# Fitting an antibody to a Corynebacterium HNH domain-containing protein

The surface this antibody covers on its target, an HNH domain-containing protein from Corynebacterium, mixes acidic side chains with nonpolar ones, including tryptophan, proline and valine. Much of it lies in loops, with contributions from helix and strand.

Target sequence: MGRRKKMPVEVARVVGDRAAGRCEAMVFPVCTGGAEQLHHRKYRSRGGEHTVTNLVFICKACHDWAHAHPKESAEIGLSVHTWQEPGEVPVAYRGRPAVLDDAGGVTYSIMEG

Starting antibody variable domains: VH: QVQLQESGPGLVKPSETLSLTCTVSGFDISEISVHWVRQAPGKGLEWLGVILPKGITIYNTPFTSRLTISVDTSKNQFSLKLSSVTAADTAVYYCARRESGPFQHWGQGTLVTVSS VL: EIVLTQSPDFQSVTPKEKVTITCRASQSVGTNLHWYQQKPDQSPKLLIKHASTLMSGIPSRFSGSGSGTDFTLTINSLEAEDAATYYCQQSVRIPKTFGQGTKLEIK

Structure prediction before any mutation:
Amino acid sequence: MGRRKKMPVEVARVVGDRAAGRCEAMVFPVCTGGAEQLHHRKYRSRGGEHTVTNLVFICKACHDWAHAHPKESAEIGLSVHTWQEPGEVPVAYRGRPAVLDDAGGVTYSIMEG
Amino acid sequence: QVQLQESGPGLVKPSETLSLTCTVSGFDISEISVHWVRQAPGKGLEWLGVILPKGITIYNTPFTSRLTISVDTSKNQFSLKLSSVTAADTAVYYCARRESGPFQHWGQGTLVTVSS
Amino acid sequence: EIVLTQSPDFQSVTPKEKVTITCRASQSVGTNLHWYQQKPDQSPKLLIKHASTLMSGIPSRFSGSGSGTDFTLTINSLEAEDAATYYCQQSVRIPKTFGQGTKLEIK
Repeated sequence: MGRRKKMPVEVARVVGDRAAGRCEAMVFPVCTGGAEQLHHRKYRSRGGEHTVTNLVFICKACHDWAHAHPKESAEIGLSVHTWQEPGEVPVAYRGRPAVLDDAGGVTYSIMEG
Repeated sequence: QVQLQESGPGLVKPSETLSLTCTVSGFDISEISVHWVRQAPGKGLEWLGVILPKGITIYNTPFTSRLTISVDTSKNQFSLKLSSVTAADTAVYYCARRESGPFQHWGQGTLVTVSS
Repeated sequence: EIVLTQSPDFQSVTPKEKVTITCRASQSVGTNLHWYQQKPDQSPKLLIKHASTLMSGIPSRFSGSGSGTDFTLTINSLEAEDAATYYCQQSVRIPKTFGQGTKLEIK
């Protein structure tokens, strides 16, 4: 008996719609533009789940970059630590700081107080 | 373990600024978020806002002009300021932390009364 | 904003009876719906996360069900200590919102 590890169809659909065919990372200068791979921000080995906030749909080049640069990935939110909630860790979303929600929403920049 | 403790003045005059702190232990607060939630006497729970890592804040819409949430990592403290208060701001104020989605960790709450 | 409407607002219940509290969301929240218990002068206490996952230390008489917009909290055999106010809460969208609460009293 294993874990139920399959990507929920609903989660993949929401992430796909959010990305709308474009890489959601756009790491300069490596990005090739297209949404190609689902990347878990909190890695599965660290307890990451198949959730809309934990997934970004990115090009292969950005995906390879994120795995090759763990420190920089954490700094821009493409990877998150085990103690973090992915929906509460800002990500450089197509070059702009943003917070993702579980309904496929993207909230850019800092809200003022 | 995880402890959150609110503190504040108890009484605030109308039109003044309500100022609260949430002292946190058990975490490196530079990498986590703390939410503020309030509850008017005999009423339900109202989410006010959150401060995220790197100082990013998100406020509930009715409070965007009056609310400031901040963090001081050297003191392991989060702070809330609500300006121009009225009697409608009388409430118990909580700080809370999400764990795997919901708010699993809550402070004990602190009552703030807005009265002349 | 996602509005959560609980039913009933208040219920007086005999010990040992089954209690059902409902929560209806104005938009789908999937399974990102959580239940809290709050006793007088206390902080809310998380009972059930993600619609149906019972938190450690919570009696097995509590259960939750539902997805999308319609959710139910059930107490199968009410105990006197269960007299409290119960809240549902969604974690899908900002602002995070709570139901208006359901107060249970013991007859």

All structures and effects on binding described here are computed predictions, not laboratory measurements. Residues are numbered sequentially along each chain, rather than by an antibody convention. The starting design is the first running best.

## Step 1: Heavy-chain Thr57Val

Problem: Heavy-chain Thr57, in CDR-H2, only grazes target Glu112. What happens when valine replaces its hydroxyl with a methyl group?

Solution: The mutation is predicted to be harmless but brings no gain, and it is not kept. Valine has no steady target contact, and heavy-chain Glu31 loses its packing against target Trp83. The hydroxyl appears dispensable.

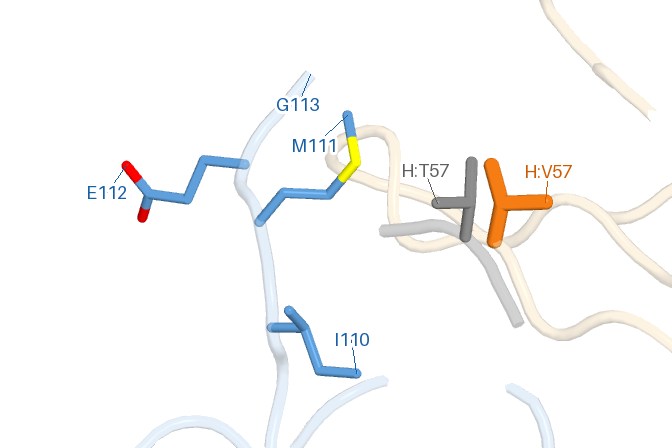
Heavy-chain Thr57Val near target Met111 and Glu112, with the old side chain gray, the new one orange and target residues blue. Here and below, any dashes link polar atoms that lie close in one sampled model; the discussion ignores those that don't recur across predictions.

## Step 2: Heavy-chain Tyr59Gln

Problem: Heavy-chain Tyr59, also in CDR-H2, brushes the same target Glu112. Does trading its ring for glutamine matter?

Solution: The predicted effect is neutral, so tyrosine stays. Glutamine makes no lasting contact, and the ring probably has little to contribute at this edge.

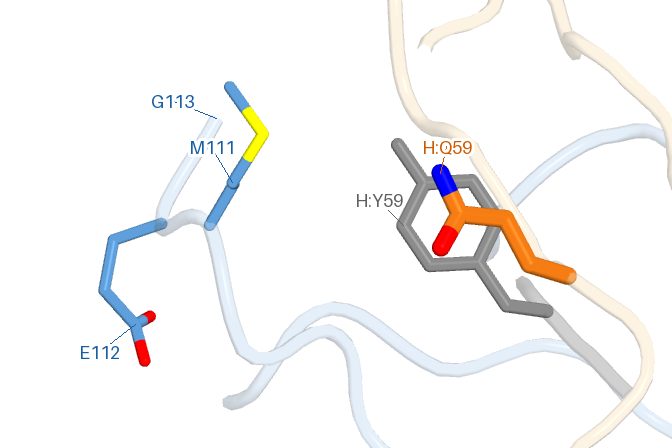
Heavy-chain Tyr59Gln beside target Met111, Glu112 and Gly113.

## Step 3: Light-chain Val92Arg

Problem: Light-chain Val92, in CDR-L3, rests against target Asp102 and Ala103. How does a positive charge fare beside this acidic loop?

Solution: The calculation neither favors nor disfavors it, and valine remains. Arginine packs against the same residues without forming a salt bridge. Heavy-chain Arg98 gains a bridge to target Glu85 while light-chain Arg93 loses its bridge to target Asp101, changes that may cancel.

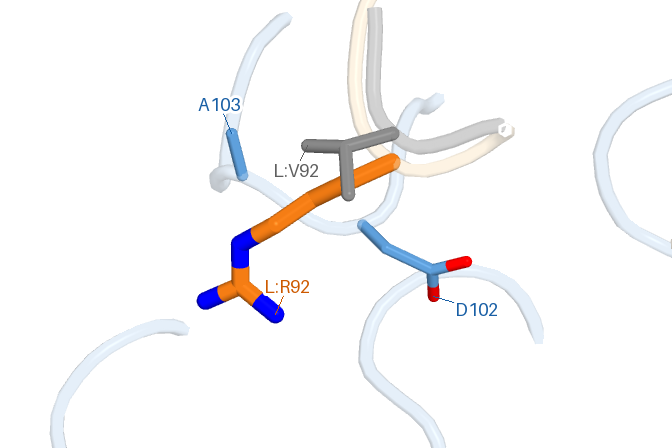
Light-chain Val92Arg at target Asp102 and Ala103.

## Step 4: Heavy-chain Thr57Arg/Tyr59His

Problem: Heavy-chain Thr57 and Tyr59 both lie just within reach of target Glu112. What do arginine and histidine do in their places?

Solution: This variant is expected to bind about as well as the running best, which stands. Neither new residue settles against the target. A nearby acid does not guarantee a salt bridge, perhaps because exposed charges are already well solvated.

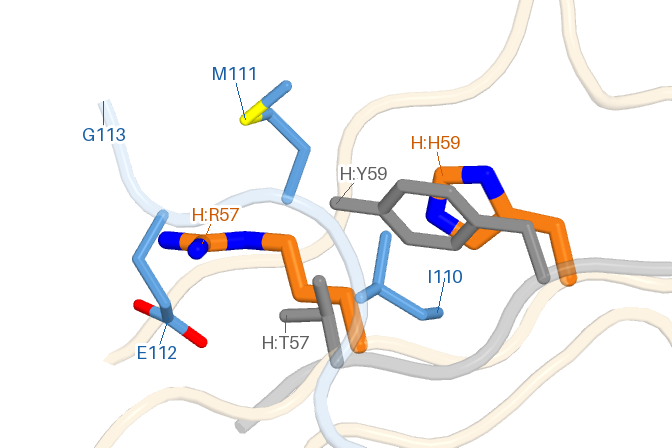
Heavy-chain Thr57Arg/Tyr59His with target Ile110 through Gly113.

## Step 5: Light-chain Val92Phe

Problem: Return to light-chain Val92 and its packing against target Asp102 and Ala103. What if it becomes a large nonpolar ring?

Solution: Predicted binding is essentially unchanged, and the mutation is set aside. Phenylalanine keeps the same partners. Heavy-chain Pro53 and Ile56 gain packing against target Pro90 and Pro97, respectively, but heavy-chain Ser33 releases target Glu88 and light-chain Arg93 loses its bridge to target Asp101. Bulk alone seems to offer little.

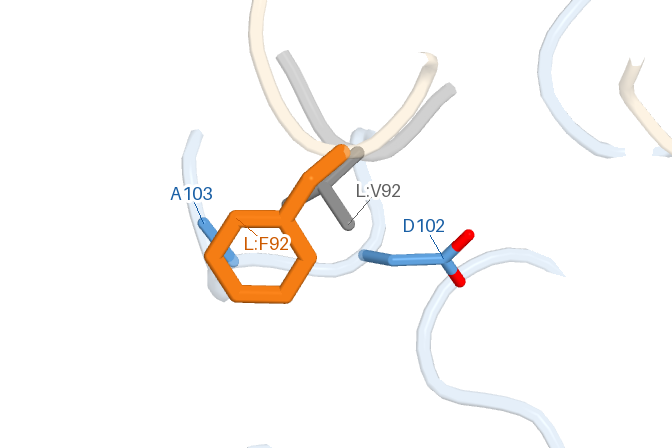
Light-chain Val92Phe at target Asp102 and Ala103.

## Step 6: Heavy-chain Lys54Arg

Problem: Heavy-chain Lys54, in CDR-H2, hydrogen-bonds to the backbone of target Glu75. Does the choice of basic residue matter?

Solution: The calculation has no real preference, so lysine is retained. Arginine bonds to the backbones of target Glu75 and Pro90. The added bond may merely repay the cost of displacing water.

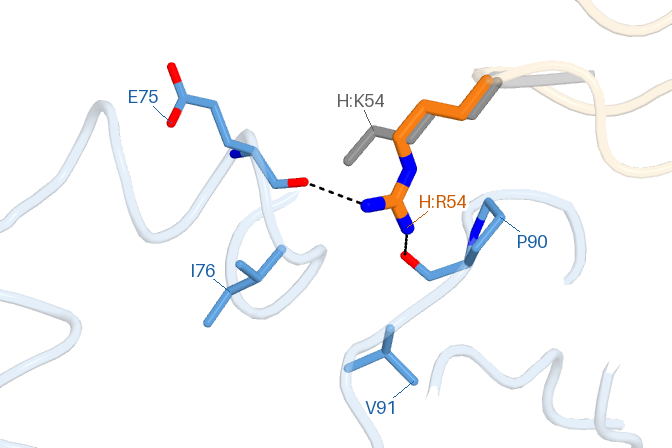
Heavy-chain Lys54Arg among target Glu75, Ile76, Pro90 and Val91.

## Step 7: Heavy-chain Ser100Tyr/light-chain Arg93Tyr

Problem: Heavy-chain Ser100, in CDR-H3, bonds through its backbone to target Glu85. Light-chain Arg93, in CDR-L3, forms a salt bridge with target Asp101 and leans on target Ala103. What follows when both become tyrosine?

Solution: The pair is predicted to impair binding severely and is discarded. The model cannot place the antibody with confidence, so there are no new contacts to interpret. Crowding and loss of charge are both plausible causes, but neither mutation can be singled out.

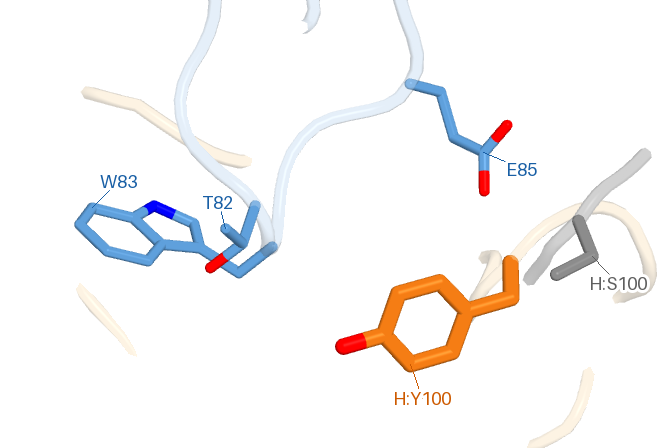
Heavy-chain Ser100Tyr near target Thr82, Trp83 and Glu85.

## Step 8: Heavy-chain Ile56Phe

Problem: Heavy-chain Ile56, in CDR-H2, sits against target Pro90. How does phenylalanine compare?

Solution: It is predicted to improve binding and enters the running best. The new residue keeps target Pro90 and extends across Pro97, Ala98, Val99, Tyr108 and Ser109. Heavy-chain Ile32 now meets target Trp83 and heavy-chain Ile58 meets target Val99, although heavy-chain Ser33 loses its hold on target Glu88. A broad, flat ring probably covers this largely nonpolar patch more fully than branched isoleucine.

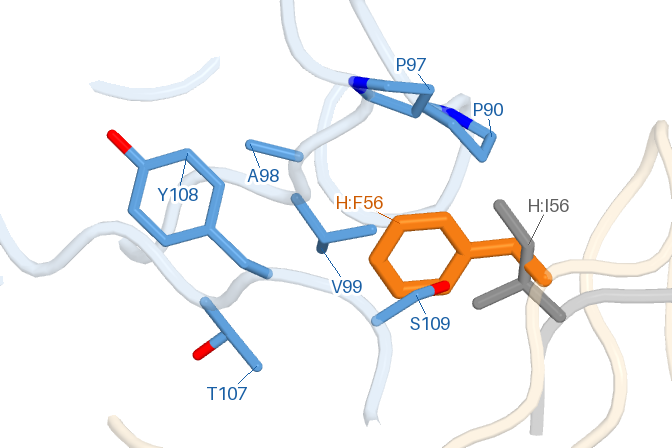
Heavy-chain Ile56Phe with target Pro90, Pro97, Val99 and Tyr108.

## Step 9: Light-chain Val92His

Problem: Light-chain Val92 now shares a backbone-to-backbone hydrogen bond with target Asp102 and packs against target Ala103. What does histidine change?

Solution: It is strongly favored by the calculation and carried forward. Histidine both packs against and makes backbone bonds with target Asp102 and Ala103. Light-chain Asn32 gains a hydrogen bond to target Asp102, and light-chain Ile94 adds packing and a backbone bond to target Asp101.

A compact polar ring may seat CDR-L3 against this acidic loop in a way arginine and phenylalanine do not, although those were assessed before heavy-chain Phe56 was present.

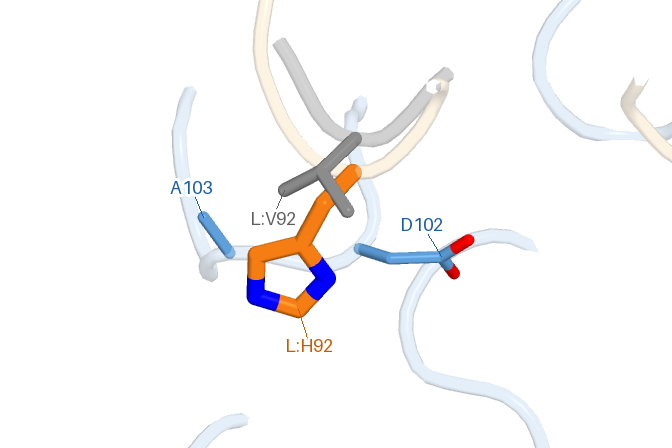
Light-chain Val92His at target Asp102 and Ala103.

## Step 10: Heavy-chain Arg98Lys

Problem: Heavy-chain Arg98, in CDR-H3, lies against target Glu88 and forms a salt bridge with it. What is the effect of lysine?

Solution: The swap is predicted to be harmless, with no advantage, so arginine stays. Lysine preserves both interactions, suggesting that either positive group suits this glutamate.

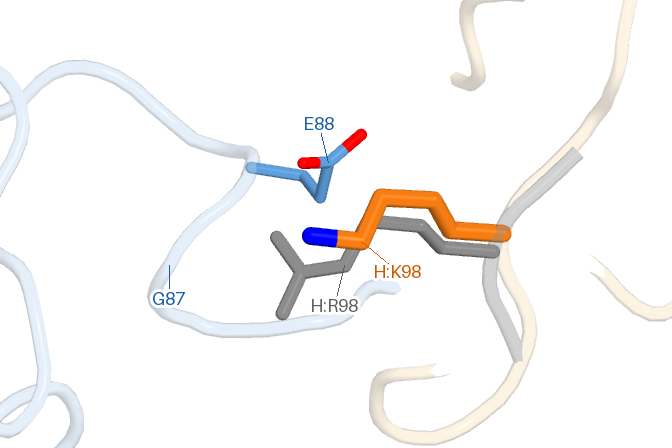
Heavy-chain Arg98Lys beside target Gly87 and Glu88.

## Step 11: Light-chain His92Arg/Ile94Ser

Problem: Light-chain His92 engages target Asp102 and Ala103, and light-chain Ile94 engages target Asp101, each through packing and backbone bonding. How do arginine and serine fare?

Solution: The predicted effect is negative, and the pair is dropped. Arginine retains the packing but lacks the bond to target Ala103, while serine has no stable partner. Heavy-chain Thr57 and Ile58 also lose contacts, and new packing elsewhere apparently fails to compensate. A looser CDR-L3 is a likely explanation, with either mutation or both responsible.

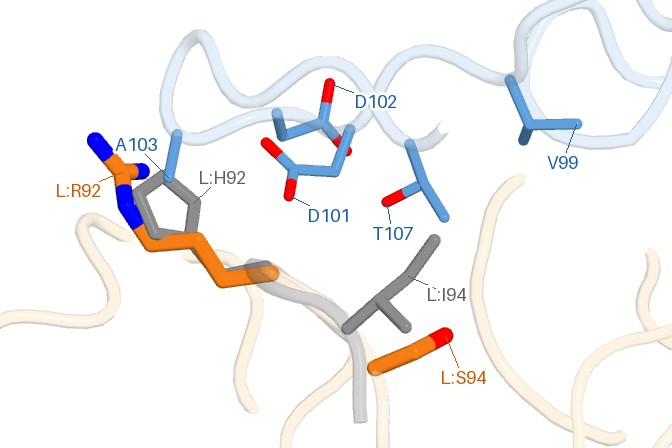
Light-chain His92Arg/Ile94Ser with target Val99, Asp101, Asp102 and Ala103.

## Step 12: Heavy-chain Ser33Asn/Pro53Ile

Problem: Heavy-chain Ser33, in CDR-H1, now only skims target Glu88, and heavy-chain Pro53, in CDR-H2, lightly touches target Glu88 and Pro90. What comes of enlarging both?

Solution: The variant is expected to be neither a stronger nor a weaker binder and is not adopted. Asparagine bonds to the backbone of target Glu88, isoleucine packs against target Pro90, and heavy-chain Lys54 bonds to the backbone of target Glu75. Meanwhile heavy-chain Glu31 and Ile32 give up contacts around target Trp83 and Gln84, possibly offsetting those gains.

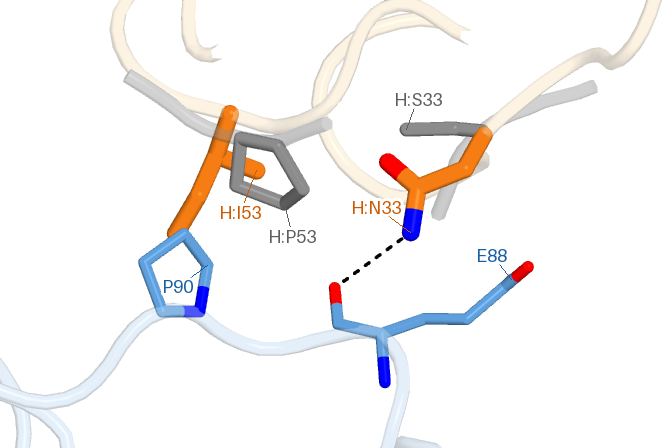
Heavy-chain Ser33Asn/Pro53Ile near target Glu88 and Pro90.

## Step 13: Heavy-chain Gly55Arg/light-chain Pro95Ile

Problem: Heavy-chain Gly55, in CDR-H2, scarcely reaches target Ser109, and light-chain Pro95, in CDR-L3, has no steady target contact. What happens with arginine and isoleucine here?

Solution: Together they are predicted to be helpful, and both join the running best. Neither holds a target contact itself. Heavy-chain Pro53 gains packing against target Pro90, as does light-chain Ile94 against target Val99. Hydrogen bonds to target Ser109 and Asp102 are lost, along with packing against target Thr107.

These contacts do not clearly explain the gain. Replacing glycine or proline changes backbone freedom, so loop shape may be involved, but the credit cannot be divided.

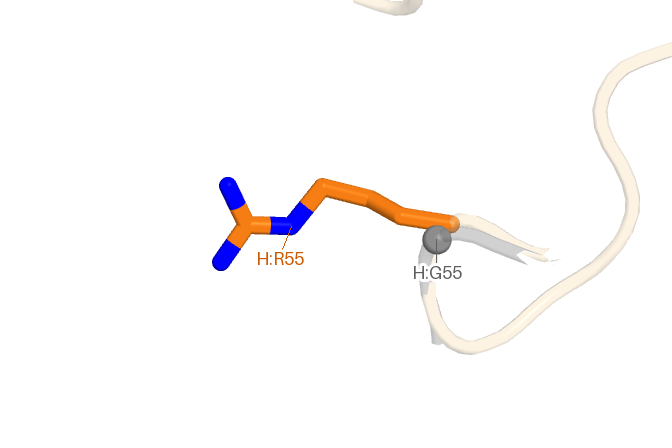
Heavy-chain Gly55Arg, with no target residue close enough to be drawn.

## Step 14: Heavy-chain Leu52Ala

Problem: Heavy-chain Leu52, in CDR-H2, touches target Glu88, Pro90 and Val99. What does trimming it to alanine do?

Solution: The result is expected to be a weaker binder, so leucine remains. Alanine only grazes target Glu88 and Pro90 and misses Val99. Heavy-chain Ser33 and Ile58 pick up contacts, while heavy-chain Ile32 leaves target Trp83. Leucine probably fills space that a methyl group cannot.

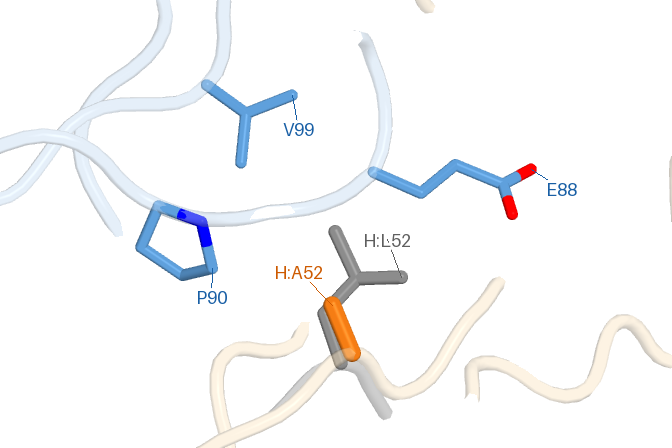
Heavy-chain Leu52Ala with target Glu88, Pro90 and Val99.

## Step 15: Light-chain His92Val

Problem: Light-chain His92 packs against target Asp102 and Ala103 and bonds to their backbones. How does valine perform in the present background?

Solution: It is disfavored by the calculation, and histidine stays. Valine keeps the packing and the bond to target Asp102, but the bond to target Ala103 disappears, as does that from light-chain Ile94 to target Asp101. This single mutation supports the idea that histidine helps align the loop's backbone.

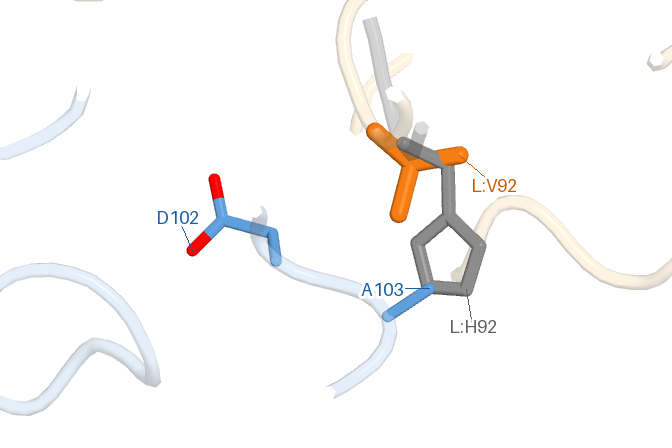
Light-chain His92Val at target Asp102 and Ala103.

## Step 16: Heavy-chain Thr57Ile/light-chain Asn32His

Problem: Heavy-chain Thr57 now brushes target Met111, and light-chain Asn32, in CDR-L1, rests against target Asp102. What do isoleucine and histidine bring?

Solution: The predicted effect is negligible, leaving the running best in place. Isoleucine packs against target Ile110 and Met111 and bonds through its backbone to target Ser109 and Ile110. Heavy-chain Tyr59 also reaches target Ile110, while histidine keeps asparagine's contact. The contacts do not explain why this extra coverage earns nothing.

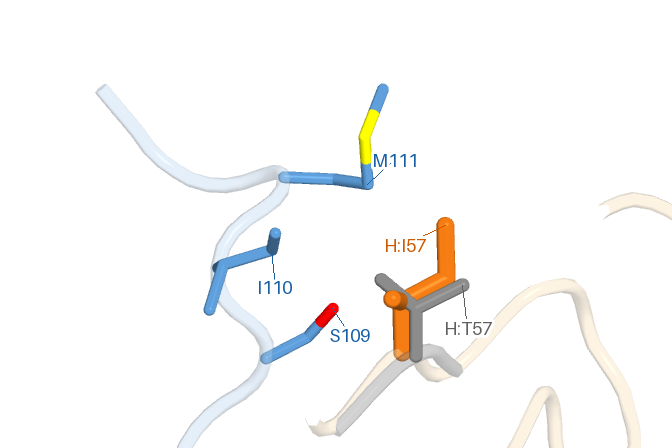
Heavy-chain Thr57Ile beside target Ser109, Ile110 and Met111.

## The resulting design

The overall best carries heavy-chain Gly55Arg/Ile56Phe and light-chain Val92His/Pro95Ile. It is expected to be a much stronger binder than the start, and its interface is modelled with confidence.

Its sequence: VH: QVQLQESGPGLVKPSETLSLTCTVSGFDISEISVHWVRQAPGKGLEWLGVILPKRFTIYNTPFTSRLTISVDTSKNQFSLKLSSVTAADTAVYYCARRESGPFQHWGQGTLVTVSS VL: EIVLTQSPDFQSVTPKEKVTITCRASQSVGTNLHWYQQKPDQSPKLLIKHASTLMSGIPSRFSGSGSGTDFTLTINSLEAEDAATYYCQQSHRIIKTFGQGTKLEIK

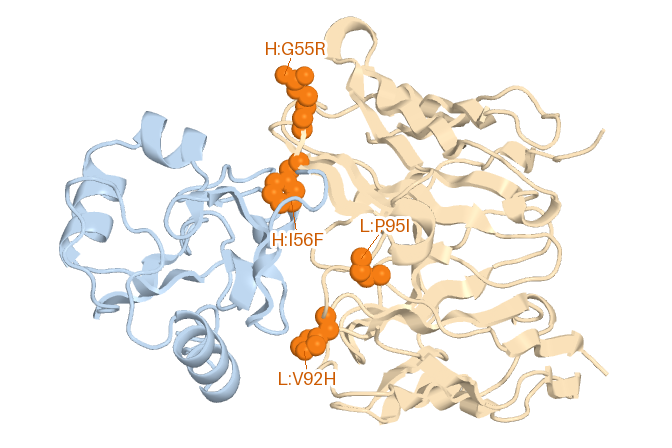
The whole complex, with the target pale blue, the antibody pale orange and side chains that differ from the start as orange spheres.

## What this target wants from a binder

Over the nonpolar patch around target Pro90 and Val99, the predictions favor an aromatic ring at heavy-chain position 56 and leucine's bulk at heavy-chain position 52. Along target Asp101 to Ala103, they favor light-chain His92 and backbone hydrogen bonding, with light-chain Ile94 alongside. Heavy-chain Arg55 and light-chain Ile95 are supported only as a pair.

In the favored model, target Glu88 meets heavy-chain His35 and a positive residue at heavy-chain position 98, where arginine and lysine serve about equally. Heavy-chain Lys54 pairs with target Glu75, and heavy-chain Glu31 and Ile32 cover target Trp83.

The predictions argue against shrinking heavy-chain Leu52, returning light-chain His92 to valine, introducing light-chain His92Arg/Ile94Ser and, above all, combining tyrosines at heavy-chain position 100 and light-chain position 93. They are indifferent to the changes tried at heavy-chain positions 57 and 59, even when those add contacts.